# A nanobody against a UspA domain-containing protein

The target is a UspA domain-containing protein from Actinomycetota.

Target sequence: MMNRIFVAVDDSSPALAAATFAIRLVLEQPAELHFVTINEPGRDSDIILRYVSSLAADAGVAASVEKCDGDHPFDALLVAAQLWKADLIIMGRSDMRRPGQPYVGSQTEHLLEFTHLPVLVVPDPEKSPQ

Starting nanobody, numbered sequentially along the chain: QVQLVESGGGLAKPGGSLRLSCVATGTDIFRATLGWYRQAPGKDRELVAEITPFRKTNYADSVKGRFTISRDDAKNAVYLQMSDLKSEDTAVYYCNIRKISILGLLLRTPDYWGQGTRVTVSS

Predicted structure:
């Protein structure tokens, strides 16, 4: 069922939790694992992908990696997931809310509006939800 | 059997410089957050500086602009360059390594600590 797992990663705590969750899924039920990060100023994409690949390798899980370019991060992710023929997208949730105000948009919510693939969103394990 | 070997402490004059080194054996540091802590006599241990696997740094306010943390993953080492030393910097300095556990998704492993290296800044 979930044979090709596409994981969007960056250097945030919820993204690393998503990578860890994906690795544990593959340990329970073998699948192909693909880590993708978006090139952005102020982030070292090579270190991010090397980190998550090293984490998978220590668990005995093979993974492929990809860097994406683009002005719209989730447009790039959707194209990459489709080209890779993903069955499942896993990503972390970044919840950047002001106190007392609802969050009215995220790149995660934007992706959910435009994909028919199942998406699993992993929250920040160190952060209490509001 | 993780071992952290600290070096580079000693005596310095105010305004002087020291470079602390910490070399890890029994683990690699590539996925670790590395830190330097210090404890002055009669005080609690406090964070001096830390550097993440993604090269983001955090410094105590008292050392910003004077101290620089760096890492060399190929040498399995973390460094603290201390400049413009002040008498208030006198303390035992400890190297610290923290990693994320893959088991349980959300659990941290226990920290690894060095034995400490003494820094004395004489006025």
């Amino acid at each position: 069922m979930m044979n090709r797992i596409f994981v969007a990663v960056d250097d945030s705590s919820p993204a690393l939790a998503a990578a860890t969750f994906a690795i544990r899924l593959v340990l329970e039920q073998p699948a192909e694992l693909h880590f993708v990060t978006i090139n952005e100023p102020g982030r070292d994409s090579d270190i991010i992908l090397r980190y998550v690949s090293s984490l998978a390798a220590d668990a005995g899980v093979a993974a492929s990696v990809e860097k994406c370019d683009g002005d719209h991060p989730f447009d790039a992710l959707l194209v990459a997931a489709q080209l890779w023929k993903a069955d499942l997208i896993i990503m972390g949730r970044s919840d950047m809310r002001r106190p007392g105000q609802p969050y009215v948009g995220s790149q995660t919510e934007h992706l959910l509006e435009f994909t028919h693939l199942p998406v699993l969103v992993v929250p920040d394990p160190e952060k209490s939800p509001q | 059997q993780v071992q952290l070997v600290e070096s580079g402490g000693g005596l310095a004059k105010p305004g002087g410089s020291l470079r602390l080194s910490c070399v890890a054996t029994g683990t690699d540091i590539f996925r670790a957050t590395l830190g330097w802590y210090r404890q002055a006599p009669g005080k609690d241990r406090e964070l001096v500086a830390e550097i993440t696997p993604f090269r983001k740094t955090n410094y105590a306010d008292s050392v910003k602009g004077r101290f620089t943390i760096s890492r060399d993953d190929a040498k399995n080492a973390v460094y603290l360059q201390m400049s413009d030393l002040k008498s208030e910097d006198t303390a035992v300095y400890y190297c610290n390594i923290r990693k994320i556990s893959i088991l349980g998704l959300l659990l941290r492993t226990p920290d690894y600590w060095g034995q400490g290296t003494r820094v004395t800044v004489s006025s």

Nothing here is measured in a laboratory: all structures and effects on binding are computed predictions.

## CDR1, CDR3 and the Tyr51 helix

Step 1 is Arg31→Gly in the binder's CDR1. The arginine lies against target Tyr51, Ser54 and Leu55, hydrogen-bonds to Ser54 and forms a salt bridge with Asp58. The calculation disfavors the mutation, and the variant has no reliable placement on the target. Glycine can supply none of those side-chain interactions, which probably explains the loss.

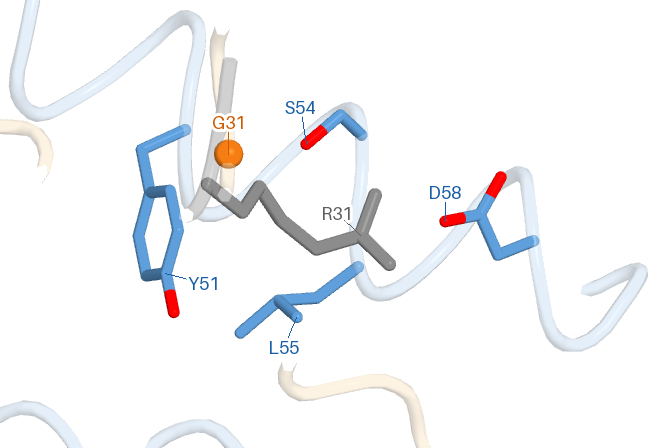
Arg31→Gly beside target Tyr51, Ser54, Leu55 and Asp58, with the old side chain gray, the new one orange and the target blue. These views use one predicted model apiece and draw its polar contacts as dashes; only those that persist from model to model count as bonds in the text.

Step 2, Arg31→Gln, changes the same salt-bridging residue. The calculation is roughly indifferent, and the starting design remains the running best. Glutamine rests on target Tyr51 and Ser54 and hydrogen-bonds to Ser54 and Asp58, although it misses Leu55 and binder Phe30 leaves Ser54. A long polar side chain can apparently stand in for the charged one.

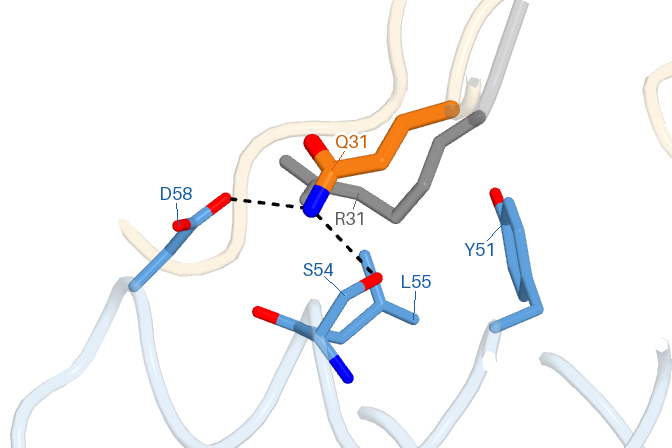
Arg31→Gln with target Tyr51, Ser54, Leu55 and Asp58.

Step 3 makes Ser101→Thr in CDR3, where the serine only grazes target Thr20. This mutation is favored by the calculation and enters the running best. Threonine makes no lasting contact with the target, so contacts do not explain the gain; its branched side chain may steady the loop.

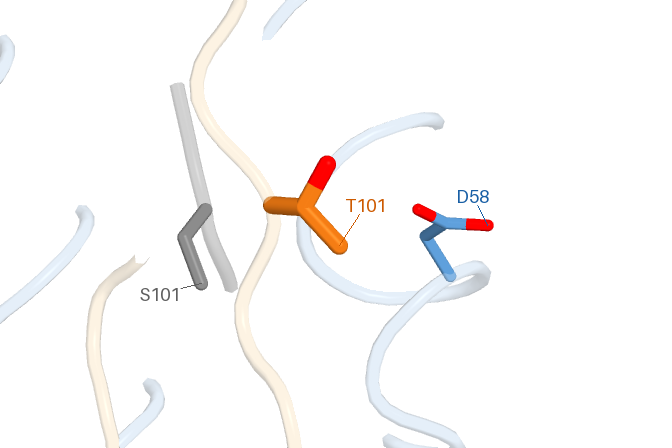
Ser101→Thr near target Asp58, with the old binder superimposed on the new pose.

In step 4, Arg31→Ile puts a branched hydrocarbon in place of the binder's link to target Ser54 and Asp58. The calculation disfavors it. Isoleucine touches only target Tyr51, suggesting that nonpolar packing cannot replace the polar bonds.

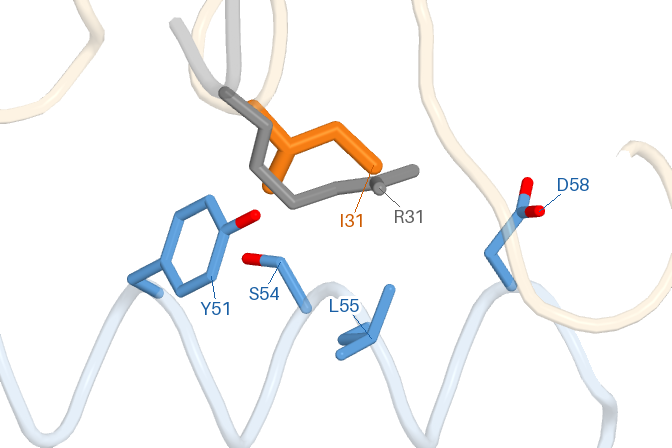
Arg31→Ile with target Tyr51, Ser54, Leu55 and Asp58.

Step 5, Phe30→Trp, enlarges a CDR1 ring that sits against target Arg50 and Tyr51. The result is disfavored. Tryptophan adds target Ser54, and binder Arg31 gains a hydrogen bond to that serine's backbone, but Arg31 loses target Leu55 and binder Phe54 loses target Ile47. In this setting the larger ring may unsettle its neighbors.

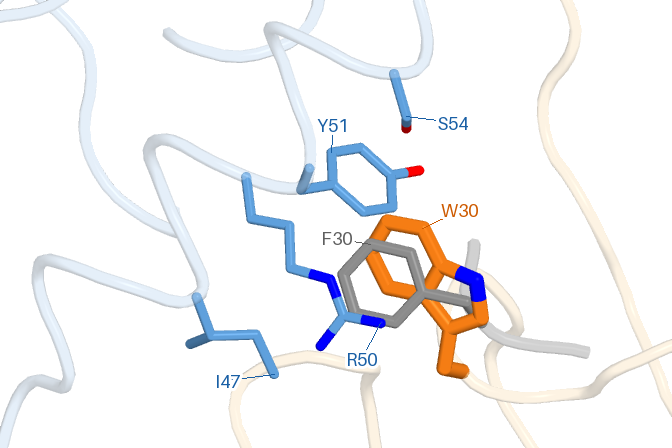
Phe30→Trp with target Ile47, Arg50, Tyr51 and Ser54.

## The helical face, from Ile23 to Tyr51

Step 6 is Ile102→Phe in CDR3. The isoleucine occupies a nonpolar patch formed by target Ile23, Leu55 and Ala59. The calculation disfavors the exchange. Phenylalanine keeps those partners, adds target Thr20, Arg24 and Leu27, and hydrogen-bonds through its backbone to Asp58. The broader contact leaves the outcome unexplained: touching more of the target does not guarantee a higher predicted affinity.

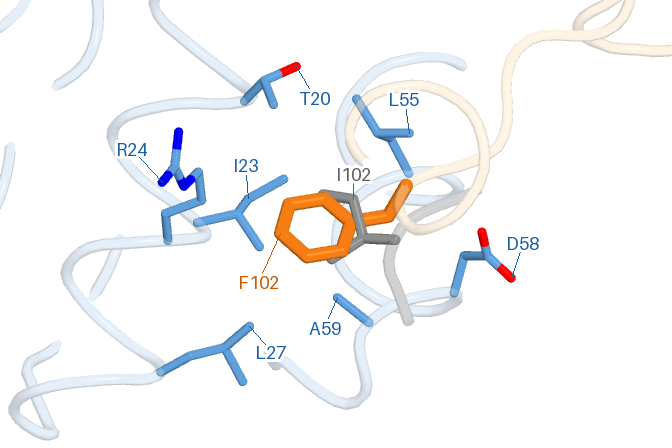
Ile102→Phe among target Thr20, Ile23, Arg24, Leu27, Leu55, Asp58 and Ala59.

Step 7, Arg31→Tyr, offers a ring where the binder's arginine reaches target Ser54 and Asp58. It is strongly disfavored, and no dependable pose emerges. Tyrosine can donate a hydrogen bond, but its rigid ring probably cannot place the donor as flexible arginine or glutamine can.

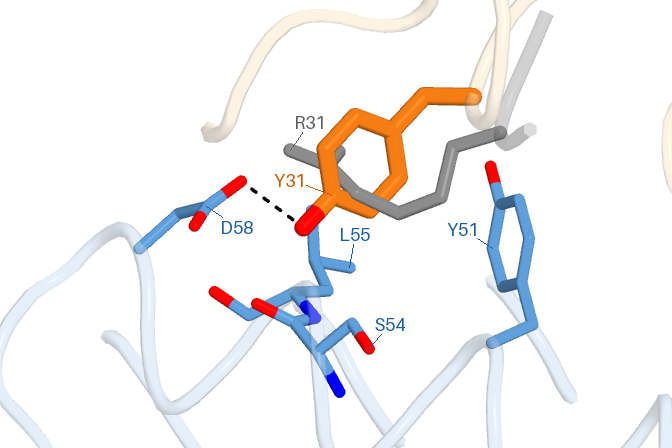
Arg31→Tyr with target Tyr51, Ser54, Leu55 and Asp58.

With Phe30→Tyr, step 8 adds a hydroxyl to the binder ring lying on target Arg50 and Tyr51. The calculation disfavors this heavily. The complex is too uncertain for contacts to be read, though a hydroxyl at the ring's tip may be hard to accommodate.

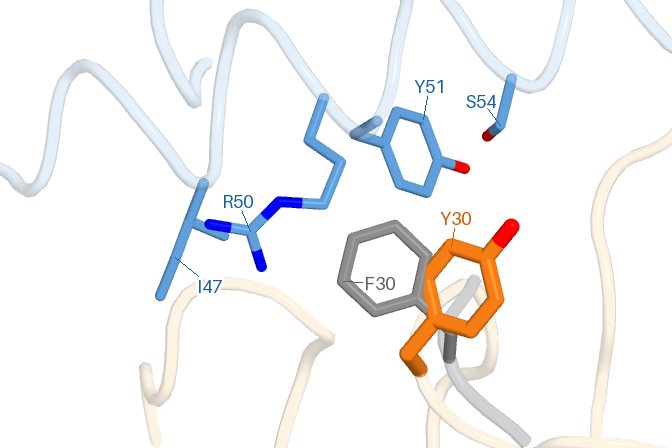
Phe30→Tyr with target Ile47, Arg50, Tyr51 and Ser54.

Step 9 combines Phe30→Asp with Phe54→Lys. Binder Phe30 covers target Arg50 and Tyr51, while binder Phe54, in CDR2, nestles among target Asp11, Leu16, Ile47, Ile48 and Tyr51. The pair is strongly disfavored and yields no trustworthy pose. Each new charge has an opposite charge nearby, but that likely cannot repay the loss of aromatic packing. The separate costs of the two mutations are unknown.

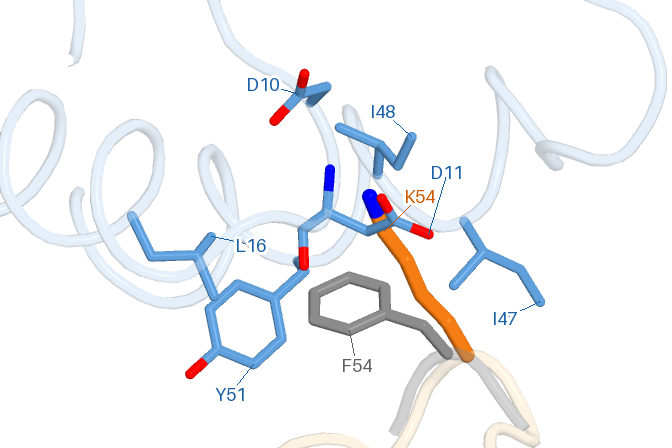
Phe54→Lys with target Asp10, Asp11, Leu16, Ile47, Ile48 and Tyr51, the variant superimposed on the earlier design's pose.

## CDR3 and the patch around Leu55

Step 10, Ile100→Leu, changes a CDR3 residue that only brushes target Tyr51 and Leu55. The calculation disfavors it. Leucine skims the same residues and target Thr20, so the contacts say little. Isoleucine's branch close to the backbone may hold the loop in a more suitable shape.

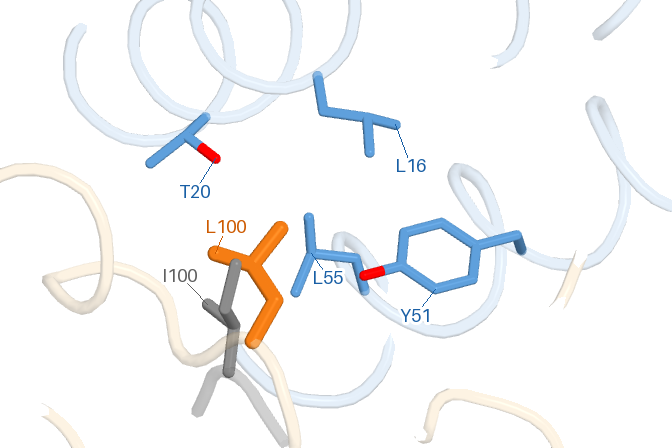
Ile100→Leu with target Leu16, Thr20, Tyr51 and Leu55.

Step 11 pairs Arg31→Ile with Ile102→Leu, altering both the salt bridge to target Asp58 and the contact with target Ile23, Leu55 and Ala59. The combination is strongly disfavored, with no reliable docking. It fares worse than Arg31→Ile alone, so Leu102 seems to add to the cost, at least alongside Ile31.

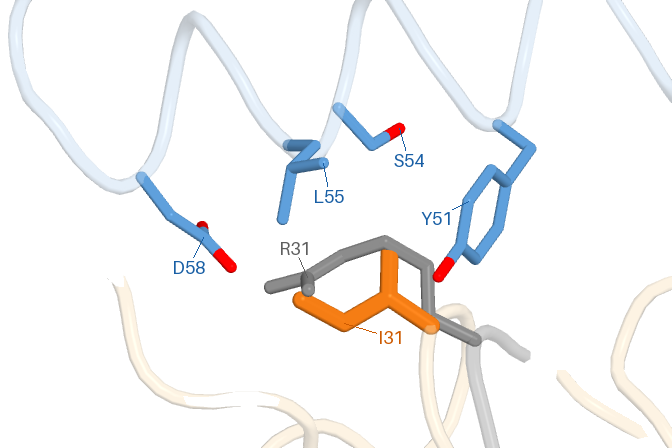
The Arg31→Ile mutation of the pair, with target Tyr51, Ser54, Leu55 and Asp58.

Step 12 makes Ile102→Phe together with Leu105→Pro, both in CDR3. Ile102 sits on target Ile23, Leu55 and Ala59, while Leu105 has no persistent partner in the running best. The calculation favors the pair, and both are carried forward.

Phe102 now meets target Ile23, Leu27, Asp58 and Ala59, and Pro105 reaches target Pro125. Binder Ile100 settles on target Tyr51, and the backbone of binder Leu103 hydrogen-bonds to target Arg24. Since Phe102 alone is disfavored, proline may reshape the loop to suit the ring. Pro105 is not tested alone, however, and could account for the gain itself.

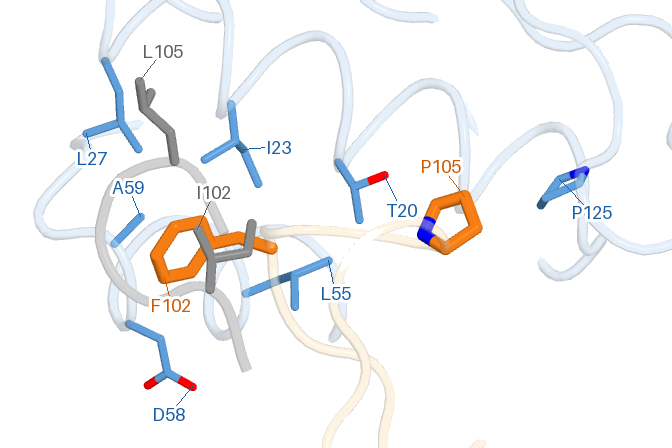
Ile102→Phe and Leu105→Pro with target Thr20, Ile23, Leu27, Leu55, Asp58, Ala59 and Pro125.

## Around Tyr51, and the base of CDR3

Step 13 applies Phe30→Trp to the new running best, where the phenylalanine still lies on target Arg50 and Tyr51. Here the calculation favors it, and Trp30 is kept. The ring again extends to target Ser54, while binder Lys56 gains packing against target Asp11 and binder Ile100 against target Leu16. Only positions 102 and 105 differ from step 5, so the value of tryptophan appears to depend on how CDR3 seats the binder.

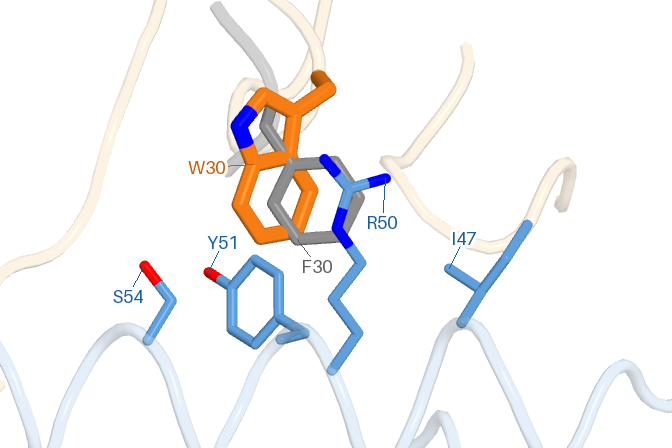
Phe30→Trp with target Ile47, Arg50, Tyr51 and Ser54.

Step 14 is Pro53→Ser, at a CDR2 residue touching target Tyr51. The calculation shows no clear preference, so proline stays. Serine keeps that contact. In CDR3, Thr101 gains a hydrogen bond to target Asp58 and Phe102 adds target Arg24 and Leu55, while Ile100 loses target Leu16, Tyr51 and Leu55. These shifts may roughly cancel.

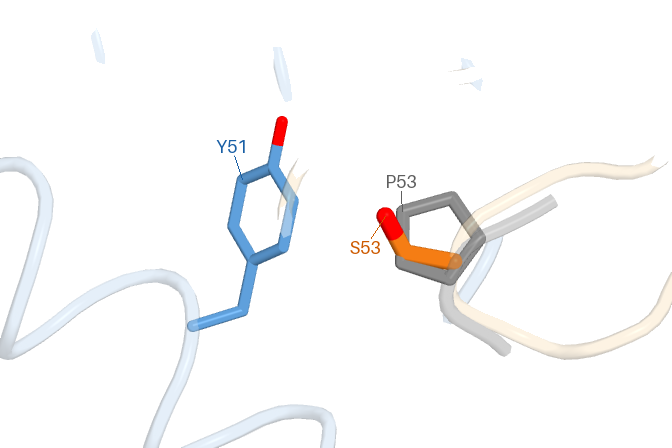
Pro53→Ser beside target Tyr51.

Step 15 tries Arg31→Ile in this background, where the arginine touches target Tyr51 and bonds to Ser54 and Asp58. Once more the mutation is disfavored. Isoleucine retains only target Tyr51, and binder Ile100 slips off target Leu16. The preference for a polar side chain evidently survives the changes around it.

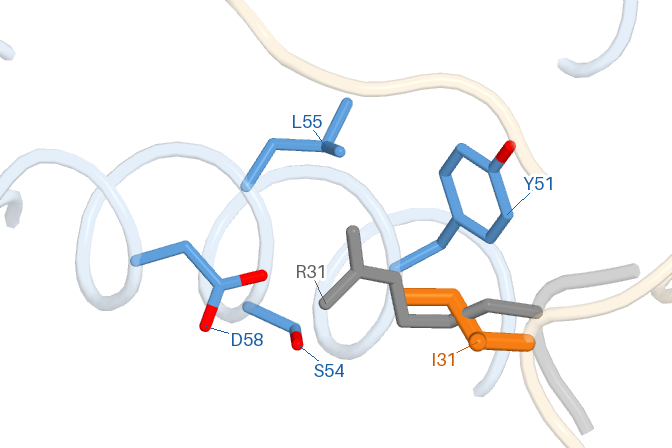
Arg31→Ile with target Tyr51, Ser54, Leu55 and Asp58.

Step 16, Pro110→Leu, alters a residue near the base of CDR3 with no stable target contact. It is favored by the calculation and joins the running best. Leucine also stays clear of the target, but the loop shifts. Binder Thr101 hydrogen-bonds to target Asp58, and Phe102 gains packing on target Arg24 and Leu55 while losing a backbone hydrogen bond to Arg24. Binder Ile100 leaves target Leu16 and Tyr51. The effect is presumably indirect, and since step 14 shows similar shifts without a gain, contacts do not fully explain it.

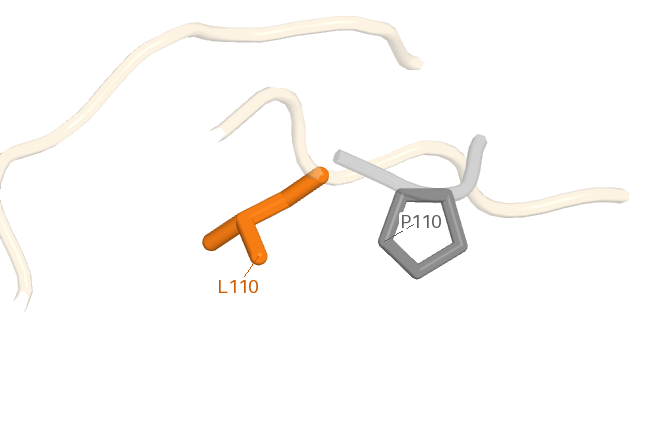
Pro110→Leu, with the old binder superimposed on the new pose and no target residue close enough to be drawn.

Step 17 combines Arg31→Pro and Ala32→Ser in CDR1. The arginine packs along target Tyr51, Ser54 and Leu55 and pairs with Asp58; the alanine has no regular partner. The calculation disfavors the pair. Proline touches only target Tyr51, and the new serine finds no lasting contact. The lost polar bonds are a likely cause, though neither mutation is isolated.

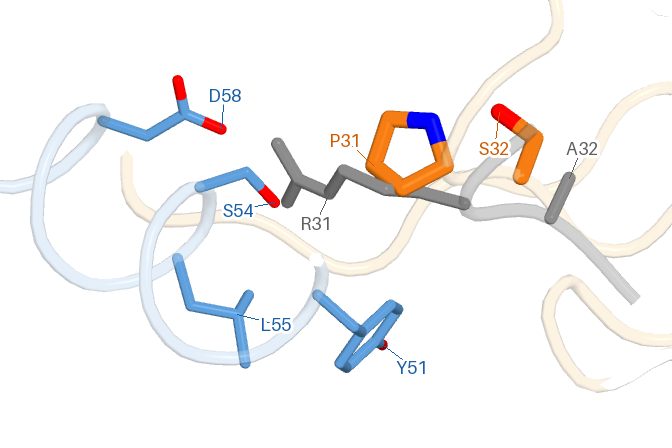
Arg31→Pro and Ala32→Ser with target Tyr51, Ser54, Leu55 and Asp58.

Step 18 joins Trp30→Tyr to Gly104→Met. The tryptophan covers target Arg50, Tyr51 and Ser54, and the CDR3 glycine just grazes target Ala59. This variant is strongly disfavored. Tyr30 keeps target Arg50 and Ser54, hydrogen-bonding to the latter, but loses Tyr51, while Met104 reaches target Leu27 and Ala59. Binder Phe54 gains target Ile47, and Arg31 loses target Leu55. Step 8 casts suspicion on tyrosine, but replacing a flexible glycine could also contribute.

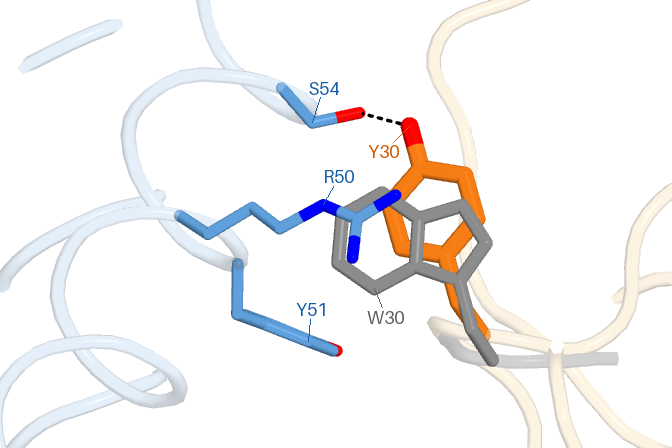
Trp30→Tyr with target Arg50, Tyr51 and Ser54.

## The whole interface

The best design overall comes from step 16 and carries Phe30→Trp, Ser101→Thr, Ile102→Phe, Leu105→Pro and Pro110→Leu. The calculation strongly favors it over the start and is confident of its interface.

Final sequence: QVQLVESGGGLAKPGGSLRLSCVATGTDIWRATLGWYRQAPGKDRELVAEITPFRKTNYADSVKGRFTISRDDAKNAVYLQMSDLKSEDTAVYYCNIRKITFLGPLLRTLDYWGQGTRVTVSS

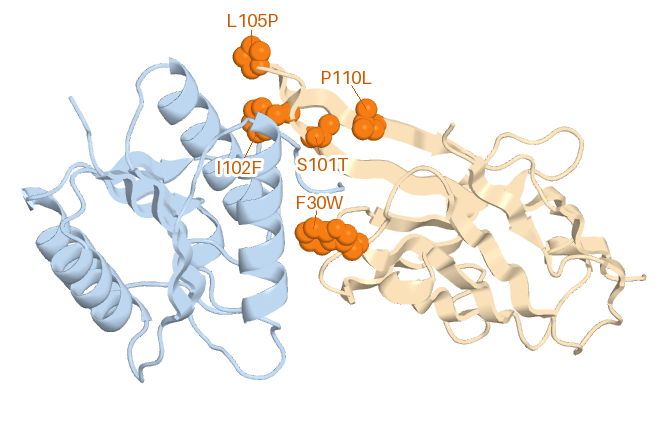
The final complex, with the target pale blue, the binder pale orange and the side chains that differ from the start as orange spheres.

The predictions favor a binder that surrounds target Tyr51 with rings: Trp30, which also covers target Arg50 and Ser54, and Phe54, which extends to target Asp11, Leu16 and Ile48. Binder Pro53 touches Tyr51 too, though serine does about as well. Position 31 needs a long, flexible hydrogen-bond donor, arginine or glutamine, for target Ser54 and Asp58. Binder Thr101 also bonds to Asp58, and Lys56 forms a salt bridge with target Asp11.

CDR3 supplies nonpolar packing, with Phe102 across the patch around target Ile23, Leu27, Leu55 and Ala59, Ile100 on target Leu55 and Leu107 on target Thr20. Context matters: Phe102 is favored only together with Pro105, and Trp30 only once both are present.

The predictions argue against glycine, isoleucine or tyrosine at binder position 31, tyrosine at 30, leucine at 100, and charges replacing the rings at 30 and 54 together. They also reward changes at residues that have little or no target contact when mutated, probably through the shape those residues give CDR3.